# Sequence Changes at the Interface of a Nanobody and a DUF4222 Domain Protein

The target was a DUF4222 domain-containing protein from the TACK group, possibly a single domain of it. The binder was a nanobody of 120 residues, numbered sequentially along the chain.

Target sequence: MPRAPQSFTVRDVIVEIVEVMEHRTFTGQREYLVAYRIRDGRFISPVAHFICRSEQEFRRRLNEVVDHYYTLKPMLRGR

Starting binder sequence: QVQLQESGGGLVQAGGSLRLSCAASGSTSRIIRMGWYRQAPGKEREFVAGIFSDGRTSYADSVKGRFTISRDNDTVYLQMNSLKPEDTAVYYCAAIVRRRSSPTTVTSYWGQGTQVTVSS

This is the structural model for those sequences.
């Protein structure tokens, strides 16, 4: 699992990992709560969070939060 | 659905102590973690300390041994000892809530922030 601080380039943006917190669910499953922000040039997103349970799921979450950012980018950048 | 109210900030001399409080209200049953972040002028918001609903705690390296997070029901506290000028920041409470519709999805709620100023 990734650790903070660490950054990942996804498409044309950087996802910065602010914190990774491991805990267990009631059923004993290991989960990670990940705090992140997106950096796109001079733009820096607010800190947000996601949950993942594996390295593969972590990578899927990174793609999802970046995909969501791109759906919002035209409104944030103005046209 | 979750409202956070912070208190306890202020001005203190280096070496002093402050205790921050954050009371959560509203739909609090799905809060999995509460914690503190801070943001100094010209810097990005950084993690300080967090506490899970099961009581497990975590701390940023820069505050370990000096800060203690604790919880009483839906109120979390941050005891800050041996304060340094570099601890000067706006401190934000955060609550992480597991969504009812998707148990692998969370929503974050933030307080308004409370200023902590540590003079040399």
């Amino acid at each position: 699992m990734p650790r903070a601080p660490q950054s990942f380039t996804v498409r044309d943006v950087i996802v910065e990992i602010v914190e990774v917190m491991e805990h267990r669910t009631f059923t004993g499953q290991r989960e990670y709560l990940v705090a992140y922000r997106i950096r796109d040039g001079r733009f820096i997103s607010p800190v947000a969070h996601f949950i993942c349970r594996s390295e593969q799921e972590f990578r899927r979450r990174l793609n999802e939060v970046v995909d969501h950012y791109y759906t919002l980018k035209p409104m944030l950048r103005g046209r | 659905q979750v409202q956070l109210q912070e208190s306890g900030g202020g001005l203190v001399q280096a070496g002093g102590s402050l205790r921050l409080s954050c009371a959560a209200s509203g739909s609090t049953s799905r809060i999995i973690r509460m914690g503190w972040y801070r943001q100094a002028p010209g810097k990005e918001r950084e993690f300080v300390a967090g506490i899970f609903s099961d009581g497990r705690t975590s701390y940023a390296d820069s505050v370990k041994g000096r800060f203690t997070i604790s919880r009483d029901n839906d109120t979390v506290y941050l005891q800050m000892n041996s304060l340094k000028p570099e601890d000067t920041a706006v401190y934000y409470c955060a609550a992480i809530v597991r969504r009812r519709s998707s148990p692998t999805t969370v929503t974050s709620y933030w307080g308004q922030g409370t200023q902590v100023t540590v003079s040399s």

The site lay mostly on the target's β-strands, where the apolar residues M21, L33, F50 and I51 sat among charged ones such as E19, E31 and R37. The target's R61 approached from a helix. In the starting binder, R33 in CDR1 and F52 in CDR2 covered the target's M21 and L33, while CDR3 reached L33, H49, F50 and I51 and paired R98 with E31. The framework residues Y37, E44, R45, F47 and W110 completed the contact.

Structures and outcomes alike were computed, not measured: each effect was inferred by comparing how a structure prediction model rated the interfaces. Each mutant was built on the parent sequence, meaning the best design up to that point.

## 1. I96T, R98Q and T104V

All three edits fell in CDR3. In the parent sequence, I96 packed against the target's L33 and H49, R98 formed a salt bridge with E31, and T104 hydrogen-bonded to R61. It would seem that I96T, R98Q and T104V together left predicted affinity for the target far lower, and the parent sequence was kept. The model did not place this mutant confidently, so no new contacts could be read. A likely factor was the lost charge opposite E31, although the edits were not separated.

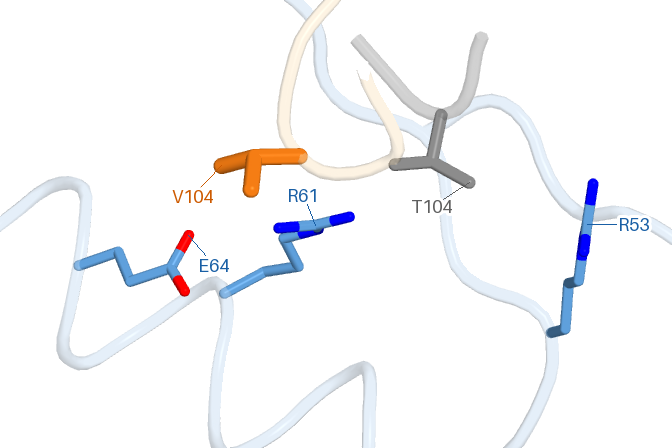
The T104V edit laid onto the earlier design's pose, with the old side chain in gray, the new one in orange and the target's R53, R61 and E64 in blue. Throughout, dashed lines are the polar contacts of just the one model drawn; some don't hold up in repeat predictions, and the text doesn't count them.

## 2. R98H, P103W and T104Q

R98 and T104 again held the target's E31 and R61, while P103 only grazed I51. Once R98H, P103W and T104Q were introduced, the predicted interaction between this binder and the target weakened plainly, and the edits were dropped. W103 now lay against the target's E64 and H68, but H98 and Q104 made no lasting contact. R33 also lost its salt bridge with E19, and R56 came close to the like-charged R24. The new tryptophan contacts probably did not repay the lost ionic ones.

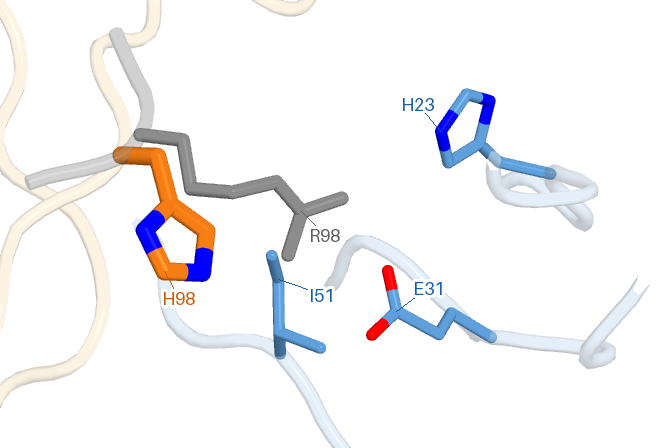
The R98H edit beside the target's H23, E31 and I51.

## 3. R33Y and V106F

R33 bridged the target's E19 and lay over M21 and L33; V106, in CDR3, packed against H49, F50 and I51. Under R33Y and V106F, modelled affinity for the target went down sharply, and the parent sequence stood. No reliable pose was obtained. Either the charge lost at position 33 or the added bulk at 106 could have been responsible, and this mutant could not tell them apart.

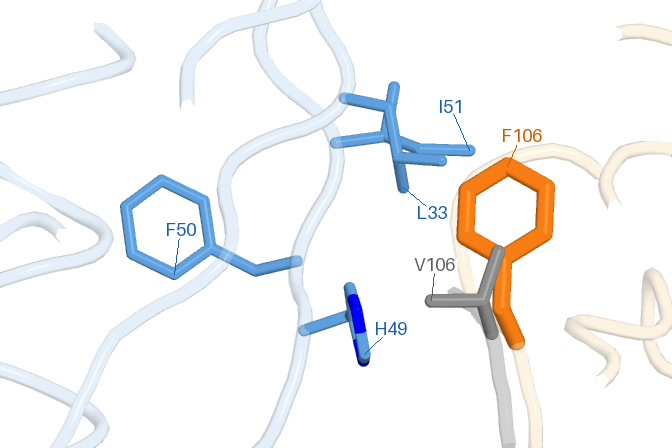
The V106F edit laid onto the earlier design's pose, near the target's L33, H49, F50 and I51.

## 4. S108D

S108, near the end of CDR3, hydrogen-bonded to the target's H49. Within the binder, the S108D change, made alone, greatly decreased its predicted affinity for the target and was not retained. The aspartate could not be placed with confidence. A plausible reason is that a full negative charge was harder to accommodate here than a small, neutral hydroxyl group.

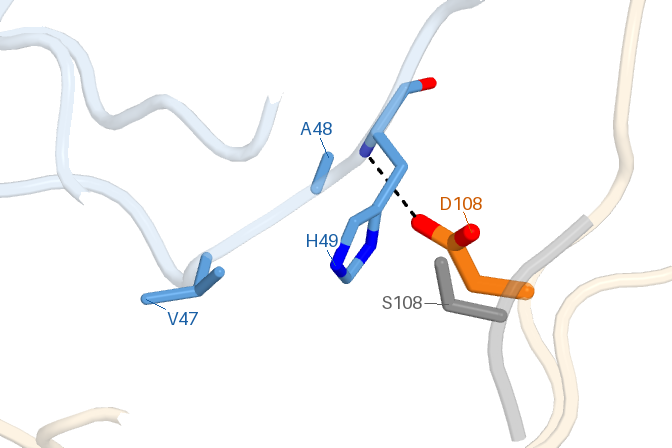
The S108D edit beside the target's V47, A48 and H49.

## 5. F52W

F52, in CDR2, packed against the target's M21, H23 and L33. Note on F52W: predicted binding stayed about where it was, and the parent sequence was retained. W52 kept all three contacts and added one with E22. Both side chains are large and aromatic, which probably explains why the exchange was tolerated.

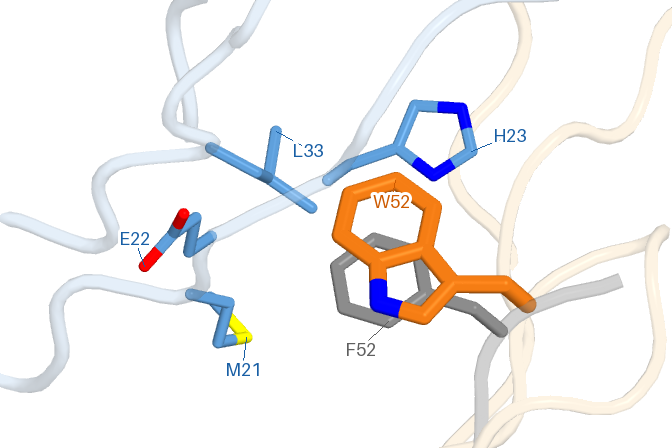
The F52W edit beside the target's M21, E22, H23 and L33.

## 6. I96K, R98Y and T104L

This mutant returned to the CDR3 residues that faced the target's L33 and H49 (I96), E31 (R98) and R61 (T104). In this model, I96K, R98Y and T104L appeared to leave the binder much worse at binding the target, and none was carried forward. The new contacts could not be resolved. The set placed a charge where I96 had met apolar L33 and removed the one facing E31, a reversal that probably suited neither spot.

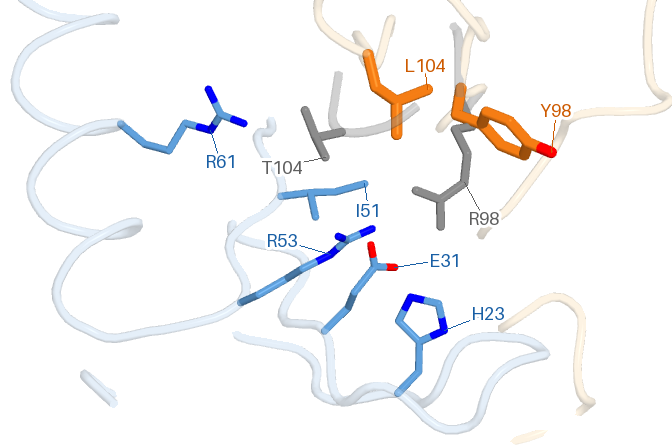
The R98Y and T104L edits laid onto the earlier design's pose, near the target's H23, E31, I51, R53 and R61.

## 7. I96L, R98K and P103A

The edits here were milder: I96L stayed apolar, R98K stayed positive, and P103A shortened a residue that scarcely met the target's I51. I96 had touched L33 and H49, and R98 had bridged E31. It would seem that the three together left predicted affinity for the target far lower, so the parent sequence was unchanged. No confident arrangement emerged, and neither charge nor polarity explains the size of the loss.

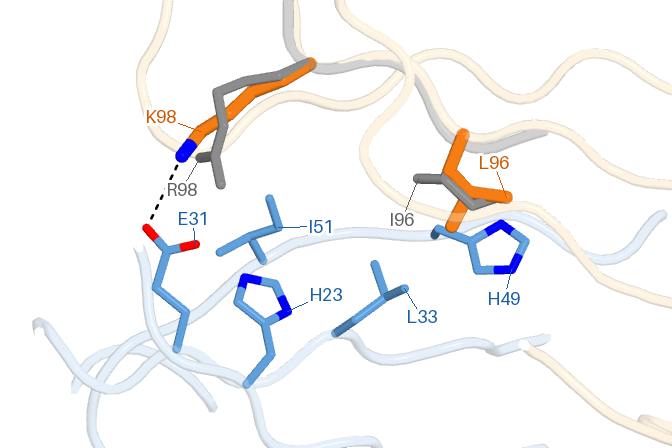
The R98K and I96L edits beside the target's H23, E31, L33, H49 and I51.

## 8. R33Y, T104S and V106L

R33 still bridged the target's E19 and covered M21 and L33, T104 hydrogen-bonded to R61, and V106 packed against H49, F50 and I51. Once R33Y, T104S and V106L were introduced, the predicted interaction between this binder and the target strengthened, and all three edits passed into the parent sequence. Y33 kept M21 and L33 without the salt bridge, L106 kept its three neighbours, and S104 made only slight contact with R61. R56 now lay against H23, while I96 lost L33 and S108 lost its hydrogen bond to H49. Tyrosine's aromatic ring may have suited the apolar pair, but the gain cannot be assigned to one edit.

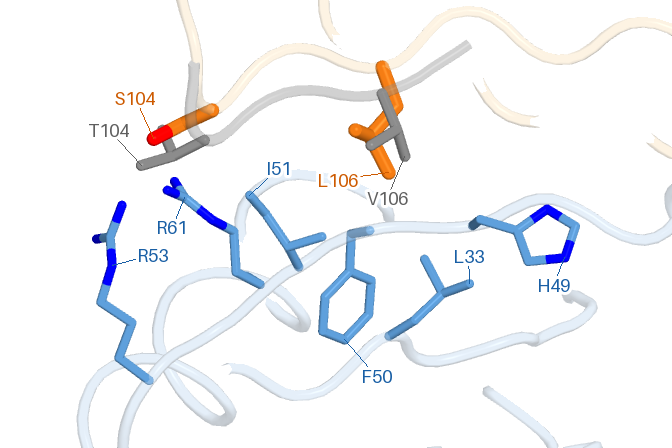
The V106L and T104S edits beside the target's L33, H49, F50, I51, R53 and R61.

## 9. L106V

This single edit restored the original valine at position 106, where L106 had packed against the target's H49, F50 and I51. Under L106V, modelled affinity for the target went up, and the edit was carried forward. V106 touched the same three residues. Elsewhere, I96 regained L33, Y37 met A35, and the backbone of S104 hydrogen-bonded to R61, while S58 lost M21. The smaller valine perhaps let the neighbouring CDR3 residues settle closer to the target.

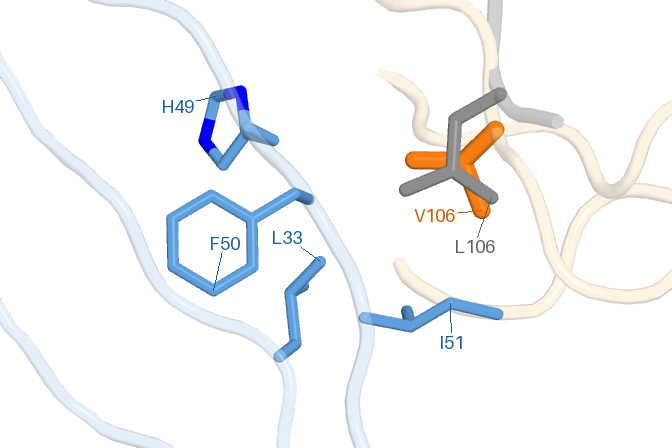
The L106V edit beside the target's L33, H49, F50 and I51.

## 10. F52L, I96W and S108L

F52 covered the target's M21, H23 and L33, I96 met L33 and H49, and S108 hydrogen-bonded to H49. Within the binder, the combined F52L, I96W and S108L change greatly decreased its predicted affinity for the target, and the parent sequence was kept. No dependable pose was available. The set removed an aromatic ring, added bulk at 96 and took away the hydroxyl at 108; any of these may have contributed.

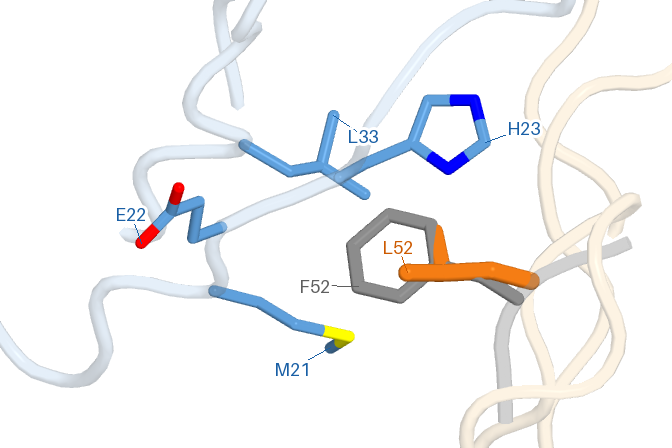
The F52L edit beside the target's M21, E22, H23 and L33.

## 11. R56H and V106I

R56, in CDR2, lay against the target's H23 but close to the like-charged R24; V106 packed against H49, F50 and I51. Note on R56H and V106I: predicted binding went up, and both edits joined the parent sequence. H56 hydrogen-bonded to the backbone of E22, and I106 kept all three of its contacts. S58 regained M21, while Y37 lost A35. Histidine, being largely uncharged, probably eased the repulsion from R24, though the share owed to each edit is unknown.

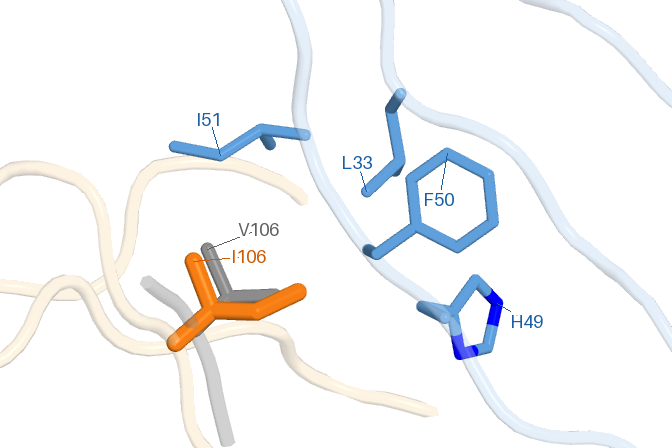
The V106I edit beside the target's L33, H49, F50 and I51.

## 12. Y33D, F52N and I96T

Y33 and F52 both covered the target's M21 and L33, F52 also touched H23, and I96 met L33 and H49. In this model, Y33D, F52N and I96T appeared to leave the binder much worse at binding the target, and all three were discarded. The mutant's contacts could not be read. Polar or charged groups had replaced three apolar or aromatic ones, a poor match for M21 and L33.

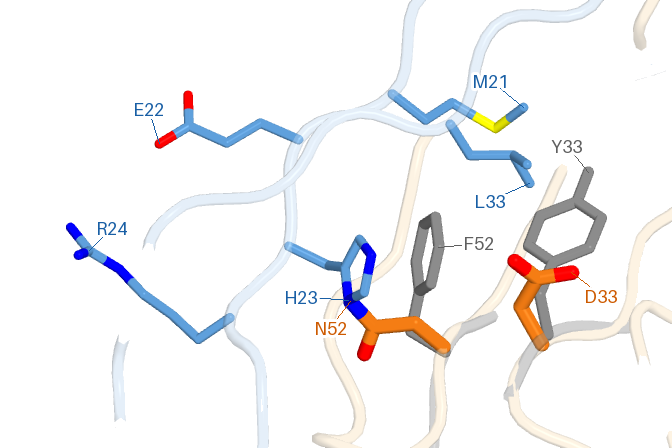
The F52N and Y33D edits laid onto the earlier design's pose, near the target's M21, E22, H23, R24 and L33.

## 13. R98N

R98 bridged the target's E31 but also sat near the like-charged R53. It would seem that R98N, tested alone, left predicted affinity for the target far lower, and arginine was kept. The model gave no trustworthy position for N98. The attraction to E31 probably mattered more than the repulsion from R53, since asparagine removed both.

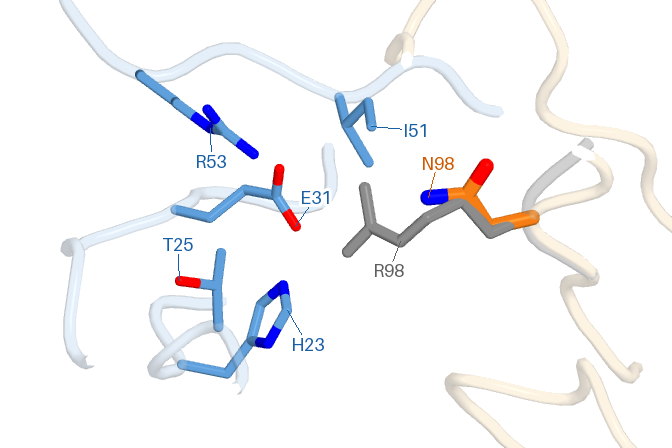
The R98N edit laid onto the earlier design's pose, near the target's H23, T25, E31, I51 and R53.

## 14. Y33V and I96T

Y33 packed against the target's M21 and L33, and I96 against L33 and H49. Once Y33V and I96T were introduced, the predicted interaction between this binder and the target weakened plainly, and the parent sequence remained. V33 and T96 each kept only L33. R45 lost V47, S58 lost M21, and D54 lost its hydrogen bond to the backbone of R24, against a single gain between Y37 and A35. The smaller side chains probably covered too little of the apolar surface.

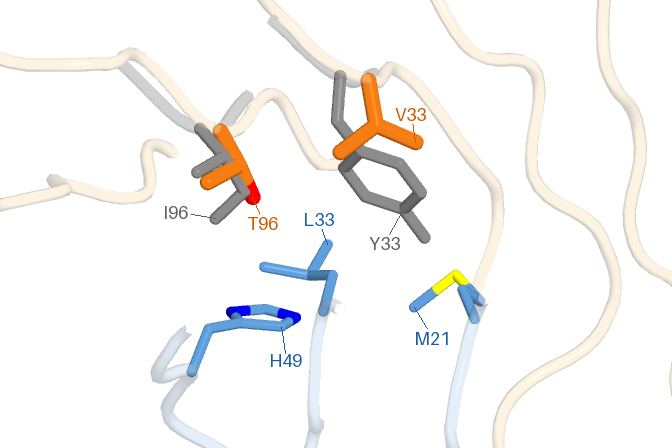
The I96T and Y33V edits beside the target's M21, L33 and H49.

## 15. D54S, H56G and S104T

D54 and H56 hydrogen-bonded to the backbone of the target's R24 and E22 respectively, and S104 bonded to R61 through both its side chain and its backbone. Under D54S, H56G and S104T, modelled affinity for the target held roughly steady, and the parent sequence was not replaced. S54 kept the bond to R24's backbone, G56 made no lasting contact, and T104 kept a hydrogen bond to R61 while packing against I51. The hydroxyl groups at 54 and 104 probably preserved most of what mattered.

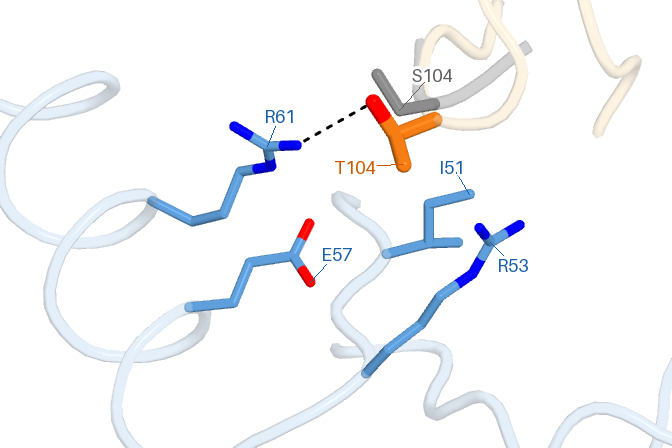
The S104T edit beside the target's I51, R53, E57 and R61.

## 16. I106L

I106 packed against the target's H49, F50 and I51. Within the binder, the I106L change, made alone, greatly decreased its predicted affinity for the target and was rejected. L106 still touched the same three residues; the only listed loss was the hydrogen bond from the backbone of S104 to R61. Those contacts hardly account for so large a drop. The different shape of leucine may have disturbed the fit.

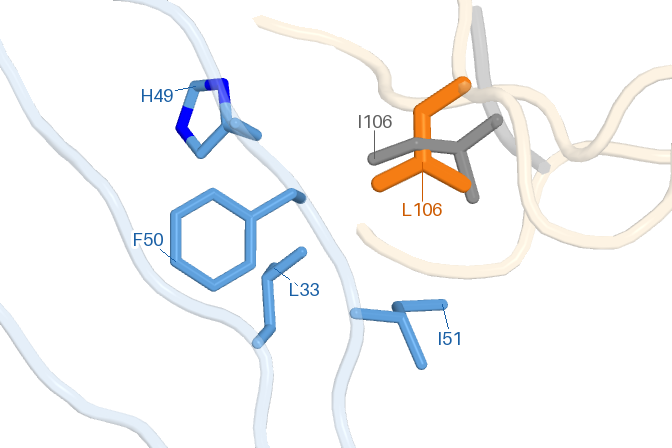
The I106L edit beside the target's L33, H49, F50 and I51.

## 17. Y33F, I96T and R98M

Y33 covered the target's M21 and L33, I96 met L33 and H49, and R98 bridged E31 near R53. Note on Y33F, I96T and R98M: predicted binding went down sharply, and none was adopted. F33 kept both contacts, T96 held L33 and H49 only weakly, and M98 packed against I51. Y37 gained V47, but W110 lost H49 and the backbone of S104 lost R61. Methionine, having no charge, could not replace the pairing with E31, which was probably part of the cost.

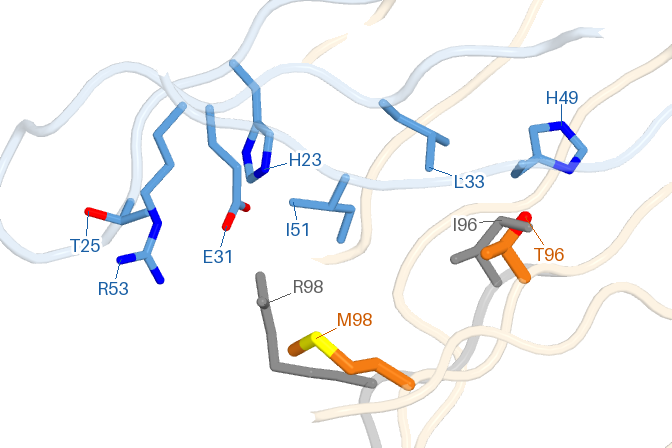
The R98M and I96T edits beside the target's H23, T25, E31, L33, H49, I51 and R53.

## Final sequence and what the site favors

The best design overall was the parent sequence set by mutant 11. It differed from the starting binder by R33Y, R56H, T104S and V106I, and was predicted to bind far better.

Final binder sequence: QVQLQESGGGLVQAGGSLRLSCAASGSTSRIIYMGWYRQAPGKEREFVAGIFSDGHTSYADSVKGRFTISRDNDTVYLQMNSLKPEDTAVYYCAAIVRRRSSPSTITSYWGQGTQVTVSS

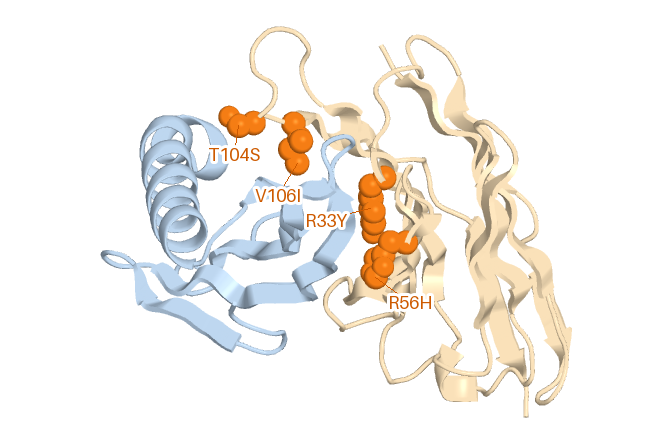
The whole final complex, with the target in pale blue, the binder in pale orange and the side chains that differ from the start as orange spheres.

The predictions favored an arginine at binder position 98, facing the target's E31. Every replacement lost ground, including asparagine on its own; lysine also failed, but only alongside other edits. At 106 they favored a β-branched apolar residue against H49, F50 and I51. Leucine did worse than valine or isoleucine in single edits, whereas isoleucine's advantage over valine was never isolated, and phenylalanine failed only in company.

Over the target's M21 and L33, a large aromatic side chain appeared to suit position 52, where tryptophan matched phenylalanine. Tyrosine served well at 33, although its own contribution was not separated. Isoleucine at 96 was never bettered, but its replacements were always tested in combination. At 108 a small, neutral serine seemed preferable, and aspartate is best avoided.

Position 104 accepted serine or threonine near R61; valine, leucine and glutamine appeared only in mutants that also altered R98, so their own effect is unknown. Position 56 looked more permissive: histidine arrived with a gain, and glycine was tolerated within a neutral set. The framework contacts made by Y37, E44, R45, F47 and W110 were never edited, so the predictions favor keeping them only by default.